Sequence changes in a minibinder against the copper chaperone PCu(A)C

The target is the bacterial copper chaperone PCu(A)C.

Target sequence: MRVRTGVGRGAGLALVVALAACQGDVPEASEVGEIGAEEGAAAAGFAAVGPWVRTAVVPEGAGEPGAPPVNSAAYLVIRNPGPEADALVAVETAAADTAELHSVSMAEGVMRMRPVDSVAVAAGGEAVLEPGGFHVMLIGLRAALAEGDTVPLTLRFRSGRTLEVMAPVRRSPPE

Starting minibinder sequence: MPERIVKFEFENFTAPIIIGDDEITFLVQRRDGSRRRYTFRIRDIDYDGSPADLELLASQVVR

The predicted pose of the binder on its target:
């Protein structure tokens, strides 16, 4: 019993065993992202939550000379689990000729829609793209979009990060 | 039966949107002087009266 007080853990030799023993003890998530909720893995990737693209109605006269392009919109929530802020700056898709980031506001009987250069995604936060706010306008759809279809989207961020998203086509937001 | 008019603004034009009991009409005049009247039957488009639905209809006719 004499060495019971031997906090001589230092003696260097014993500690190898301590390594092996950390199993019994819960590994301290004190290392970085562990406590941040498995952040280590999550911090590697932004996440798209609830992505969807609105069904596209093709009005009579579409495709005629002088007719406007047929458009739709994409919506999602972008989560940034990491410690650094970023911003969505572009979206690419084969489903449309081009895509733009827009904001919408309604005030005093006026609906204003305008392009924006980016949608900010705060560190440890999220960006919400939803009807009546920010959206991705898909301009010049190459085919009609019906429920049951999916639209692949590539999201590009200011940092150079990309996120590949498969957005279901829906008439209304996901439940 | 009073129709509601929303003024729509986008980059290069403004246009009235006329919201009636059964139809929504966009009176679009483009920069080249061309004019188009787009009419959506409310029954056919599942319009719920929200600004969000109106914005989606507007996206169909502005570009």

All structures and binding outcomes described here come from a structure prediction model, and none has been measured in the laboratory.

The first design carries the mutation R63P, in the loop at the binder's C-terminal end, and it comes out behind the starting design in the prediction. In the starting design, R63 forms a salt bridge with the target's E100 and rests against the target's P69 and I139. With P63 the model no longer settles on a clear placement for this residue. Proline has no charge to offer E100, which probably accounts for some of the loss. The starting design remains the working design.

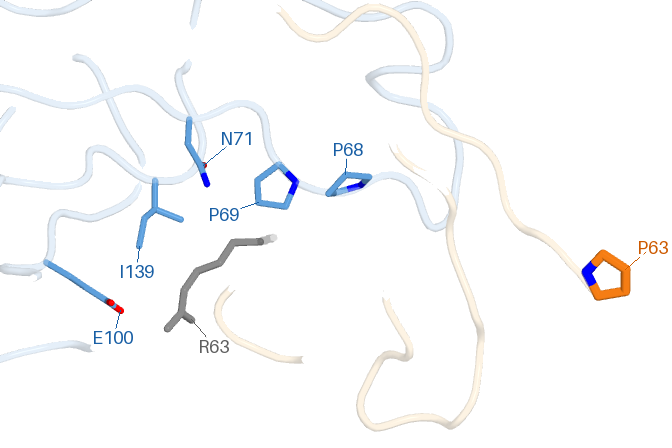
Close-up of R63P laid onto the earlier design's pose, with the old side chain in gray, the new one in orange and the target's P68, P69, N71, E100 and I139 in blue. These views use one predicted model apiece and draw its polar contacts as dashes; only those that persist from model to model count as bonds in the text.

The next design changes P51 to glutamine near the start of the helix, and it ranks better than the working design. P51 makes only slight contact with the target's M106 and M111, whereas Q51 lies against M106. Elsewhere, the binder's F10 gains contact with the target's R114, while V6 gives up its own contact with M106. A likely reason for the gain is that glutamine's longer side chain reaches the methionine better than proline's compact ring does. P51Q is carried forward.

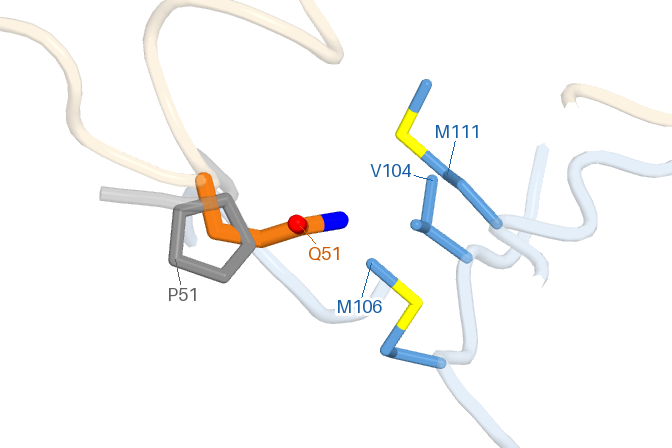
Close-up of P51Q, with the target's V104, M106 and M111 drawn.

Two mutations follow together: F10Y on the first strand and Q60R near the end of the helix. Predicted binding is stronger, and both enter the working design. F10 sits against the target's H102, M113, R114 and P115. Y10 keeps the last three of these and forms a hydrogen bond with H102, which fits a side chain that stays aromatic but gains a polar hydroxyl. Q60 contacts the target's N71 and hydrogen-bonds to its backbone, while R60 hydrogen-bonds to the backbone of P69 instead. The binder's D48 and S50 also pick up polar contacts with the target's R54. Since the two mutations were made together, the gain cannot be assigned to either one.

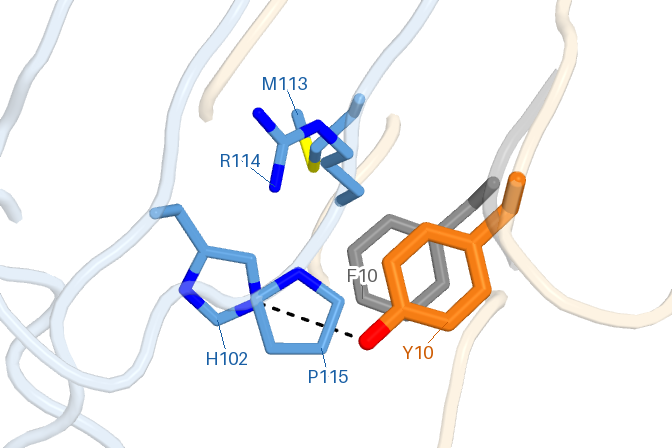
Close-up of F10Y, with the target's H102, M113, R114 and P115 drawn.

K7R, on the first strand, is then paired with D48Q, in the loop before the helix. This design ranks about level with the working design, which stays as it was. R7 keeps everything K7 had: backbone hydrogen bonds with the target's G109 and M111, and contact with V110. D48 forms salt bridges with the target's R54 and R171, and Q48 keeps only R171, through a hydrogen bond and packing. The binder's D46 takes up a salt bridge with R54, which may offset the charge lost at position 48.

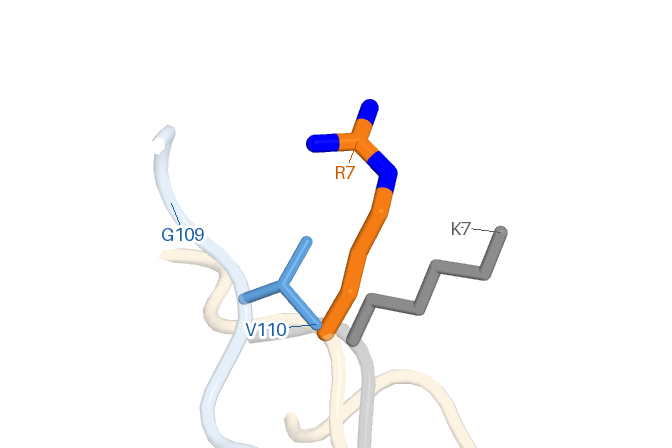
Close-up of K7R, with the target's G109 and V110 drawn.

In the helix, L54W and R60K are tested as a pair and are predicted to be harmless, with no clear gain or loss, so neither is adopted. W54 stays against the target's M111, as L54 does; both side chains are hydrophobic, which suits a methionine. K60 loses the hydrogen bond to the backbone of P69 and only grazes P68 and N71. The binder's E55 gains a hydrogen bond to the target's Y75, while S50 loses its hydrogen bond to R54. These exchanges may roughly cancel.

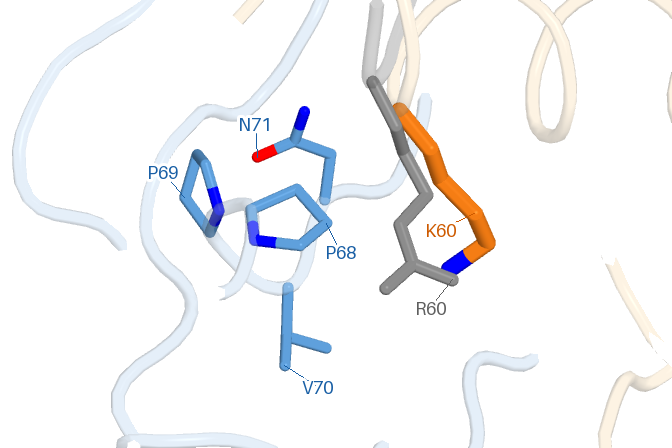
Close-up of R60K, with the target's P68, P69, V70 and N71 drawn.

The next pair, Q51V and D53E, lies in the first part of the helix. Together they are predicted to destabilize the complex severely, and the working design is kept. Beforehand, Q51 lightly touches a patch of the target made up of V104, M106, M111, P131 and G132, and D53 forms salt bridges with R54 and R171. Afterwards, neither new residue has a clear placement. Valine gives up the polar end of glutamine, and glutamate keeps the charge of aspartate on a longer side chain, but the prediction does not show which change does the damage.

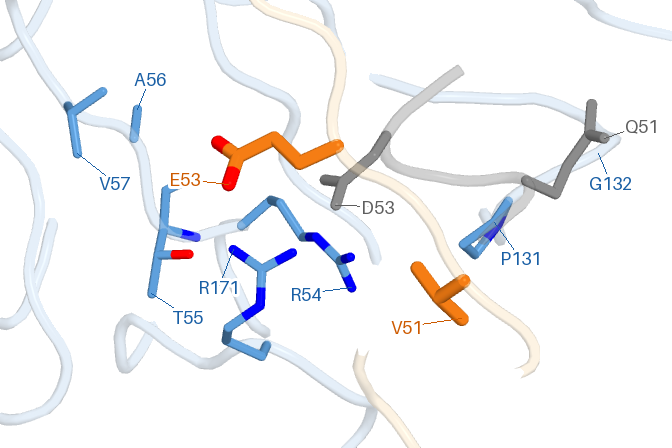
Close-up of Q51V and D53E laid onto the earlier design's pose, with the target's R54, T55, A56, V57, P131, G132 and R171 drawn.

S50Q, in the loop just before the helix, and E55D, within the helix, come next. The pair ranks worse than the working design and is not retained. S50 hydrogen-bonds to the target's R54, and Q50 bonds to the backbone of R171 instead. E55 packs against V104 and P131 and hydrogen-bonds to the backbone of G132. D55 keeps the G132 bond and adds one to Y75, but loses the packing. Aspartate is shorter than glutamate, which may explain why it covers less of this surface, though S50Q could also contribute to the loss.

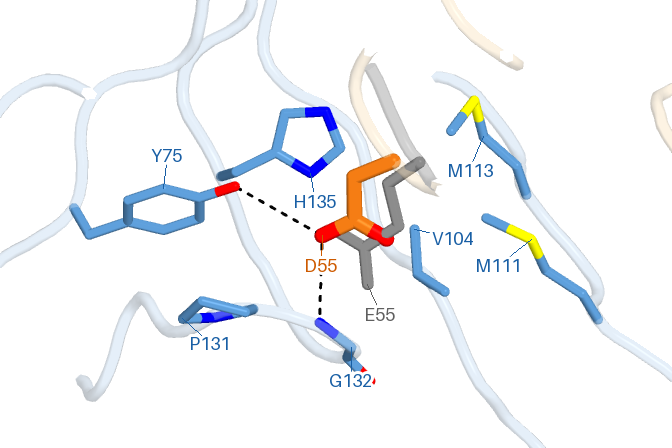
Close-up of E55D, with the target's Y75, V104, M111, M113, P131, G132 and H135 drawn.

A58V, in the helix, is joined by R63K, in the terminal loop. Predicted binding is about the same, and the working design does not change. A58 only brushes the target's M111 and M113, while V58 packs against both, as a larger hydrophobic side chain might. K63 preserves the salt bridge with E100 and the contact with I139, in keeping with its positive charge, and also reaches M137. Against these gains, the binder's F8 loses its contact with M113.

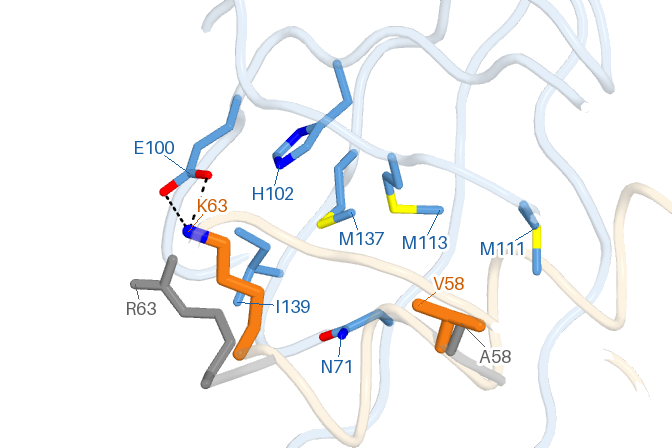
Close-up of R63K and A58V, with the target's N71, E100, H102, M111, M113, M137 and I139 drawn.

F8W is a single mutation in the middle of the first strand, and it comes out far behind in the prediction. The working design keeps F8, which packs on the target's M111 and M113. W8 keeps only M111. Its neighbors suffer as well: K7 loses a backbone hydrogen bond with G109, E9 its contact with V110, and E11 its contact with P115. Tryptophan is also hydrophobic and aromatic, so its greater size is the likelier problem.

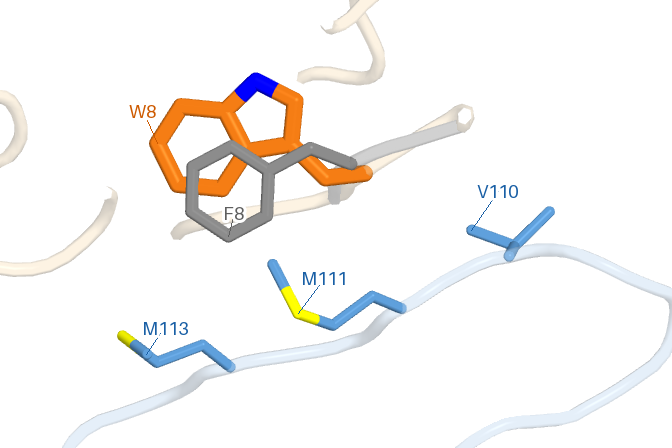
Close-up of F8W, with the target's V110, M111 and M113 drawn.

D46G, in the loop between the last strand and the helix, is combined with L56I, on the helix. This design ranks better, and both mutations are carried forward. D46 has a salt bridge with the target's R171, a hydrogen bond to T55 and contact with V57, whereas G46 has no lasting contact. I56 keeps L56's contacts with R54, S72 and A73 and adds N71. Q51 now packs on M106, and E55 hydrogen-bonds to Y75, but D53 loses its salt bridge with R171. The contacts do not explain why giving up those of D46 should be tolerated, and the two mutations cannot be judged separately.

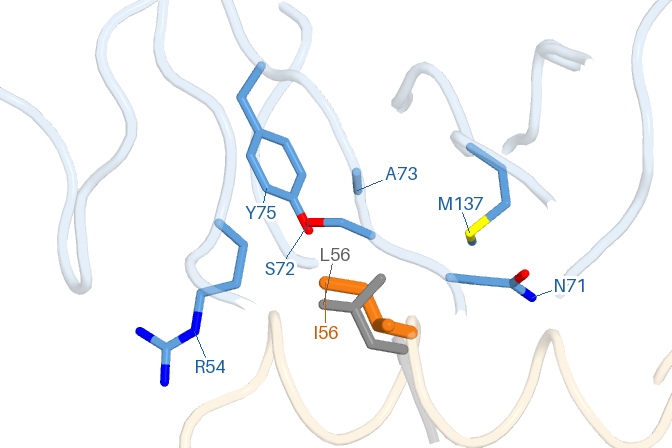
Close-up of L56I, with the target's R54, N71, S72, A73, Y75 and M137 drawn.

On the first strand, F8M and Y10S are introduced together. The pair is predicted to be very harmful, and the working design stands. F8 covers the target's M111 and M113, and Y10 covers M113, R114 and P115. Neither M8 nor S10 is placed with confidence. Both mutations remove an aromatic ring, and serine is also much smaller, so a loss of hydrophobic cover is a reasonable inference.

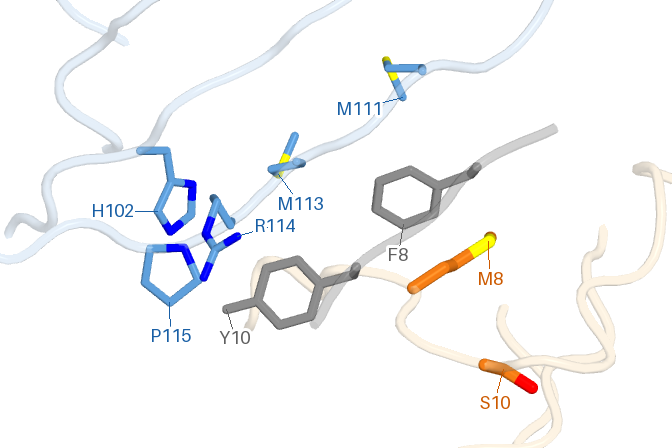
Close-up of Y10S and F8M laid onto the earlier design's pose, with the target's H102, M111, M113, R114 and P115 drawn.

A52V, near the start of the helix, is tested with R60K. Predicted binding is weaker, and neither mutation is kept. A52 packs on the target's Y75 and P131; V52 holds both and adds W52 and R54. K60 keeps the hydrogen bond to the backbone of P69, and the binder's E55 even gains contacts with M113 and H135. The contacts therefore do not explain the result, although valine's extra bulk may carry a cost that they do not show.

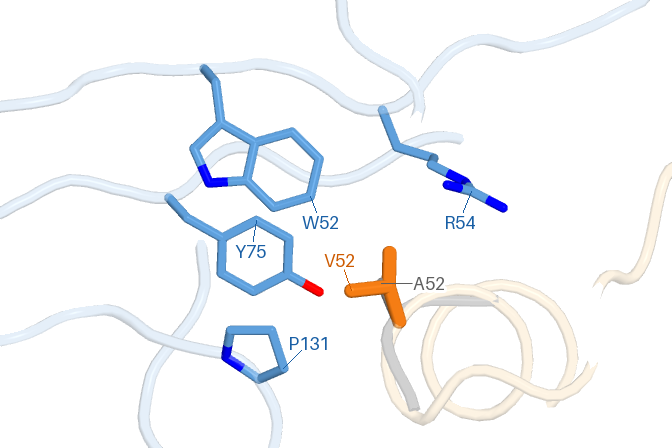
Close-up of A52V, with the target's W52, R54, Y75 and P131 drawn.

The neighboring helix mutations L54Y and E55N come as a pair, and this design ranks far worse than the working design, which is retained. L54 packs on the target's M111. E55 hydrogen-bonds to Y75 and to the backbone of G132, and packs on V104, P131 and H135. Neither replacement has a clear placement. Asparagine is shorter than glutamate and uncharged, and tyrosine brings a polar group to a hydrophobic contact; either could be at fault.

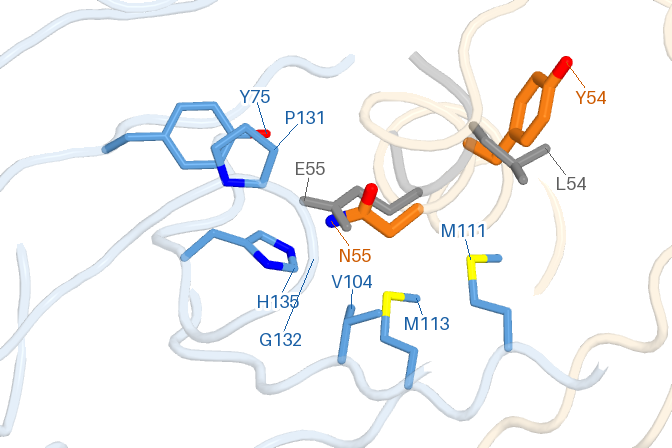
Close-up of E55N and L54Y, with the target's Y75, V104, M111, M113, P131, G132 and H135 drawn.

A58G changes one small helix residue and is predicted to destabilize the complex strongly, so A58 stays. A58 has only slight contact with the target's M111 and M113, and G58 is not confidently placed. So little contact is lost that the cause may lie within the binder: glycine is more flexible than alanine and tends to weaken helices.

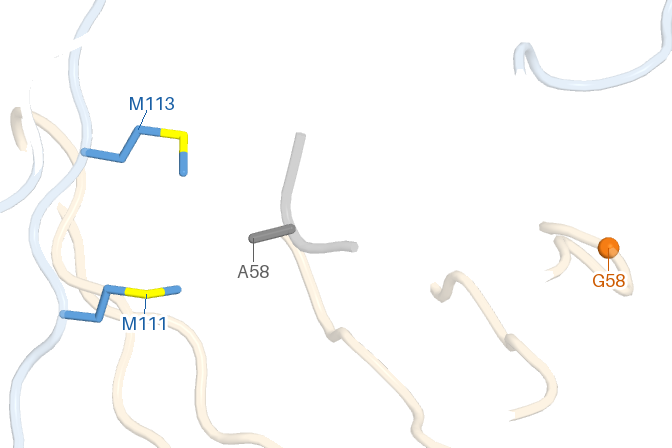
Close-up of A58G laid onto the earlier design's pose, with the target's M111 and M113 drawn.

Y10Q, on the first strand, comes out behind in the prediction, and the working design keeps its tyrosine. Y10 packs on the target's M113, R114 and P115, while Q10 has only a faint contact with M113. The neighboring E11 also loses P115, though E55 gains a hydrogen bond to H135. Glutamine is polar but has no aromatic ring, which probably leaves this patch poorly covered.

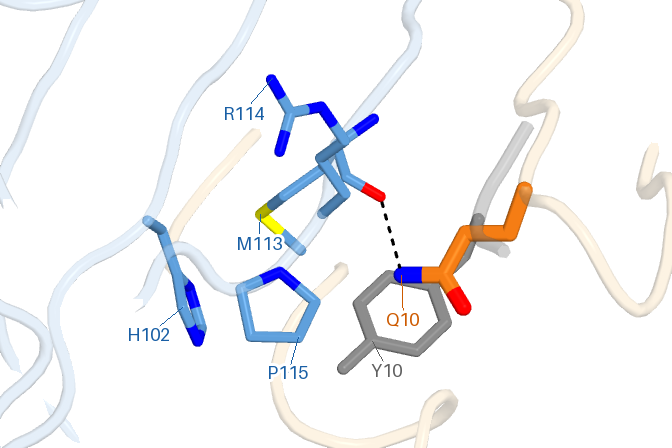
Close-up of Y10Q, with the target's H102, M113, R114 and P115 drawn.

A52L, on the helix, is paired with R63L, in the terminal loop. Predicted binding is much weaker, and both are left out. L52 keeps A52's contacts with Y75 and P131 and adds W52 and R54, but the neighboring Q51 loses M106, P131 and G132. L63 packs on I139 but, being uncharged, cannot keep the salt bridge that R63 forms with E100. Crowding at position 52 and lost charge at position 63 are both plausible causes, and the pair does not separate them.

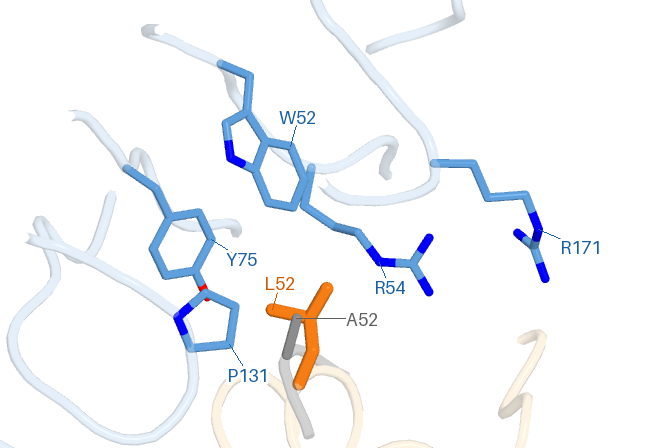
Close-up of A52L, with the target's W52, R54, Y75, P131 and R171 drawn.

The best design overall is therefore the working design that carries P51Q, F10Y, Q60R, D46G and L56I. It ranks far better than the starting design, and its interface is predicted with confidence.

Best design sequence: MPERIVKFEYENFTAPIIIGDDEITFLVQRRDGSRRRYTFRIRDIGYDGSQADLEILASRVVR

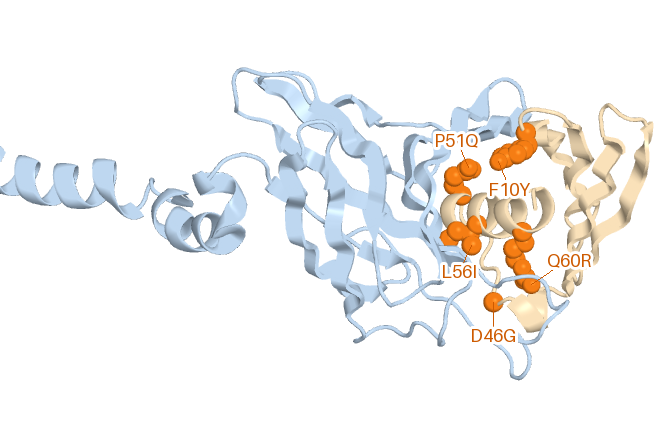
The whole complex, with the target in pale blue, the binder in pale orange and the side chains that differ from the starting design shown as orange spheres.

For this target, the predictions favor a binder whose first strand pairs with the target's edge at G109, M111 and M113 and whose helix covers the surface beside it. On the strand, position 8 favors phenylalanine against M111 and M113: tryptophan alone is much worse, and methionine fares badly in a pair. Position 10 favors an aromatic side chain over M113, R114 and P115. Glutamine alone is worse there, while the step from phenylalanine to tyrosine was seen only alongside Q60R. Position 7 appears to accept either lysine or arginine.

On the helix, glutamine suits position 51, near M106, better than proline does. Position 52 seems to want a small residue, since both designs with a larger one rank worse despite added contacts, though each carried a second mutation. Position 54 calls for a hydrophobic side chain against M111, and tryptophan appears tolerated. At position 55, glutamate is the safest choice, because it joins polar bonds at Y75 and G132 with packing on V104 and P131; the shorter aspartate and asparagine both appear in weaker designs. Position 58 tolerates alanine, and apparently valine, but not glycine. Isoleucine at position 56 and arginine at position 60 belong to the best design, though neither was tested alone.

At the C-terminal end, position 63 favors a positive charge facing E100. Lysine seems to serve as well as arginine, while proline is worse and leucine appears only in a much weaker pair. In short, the predictions advise against removing the aromatic residues of the strand, crowding the start of the helix, loosening it with glycine, or giving up the charge that faces E100.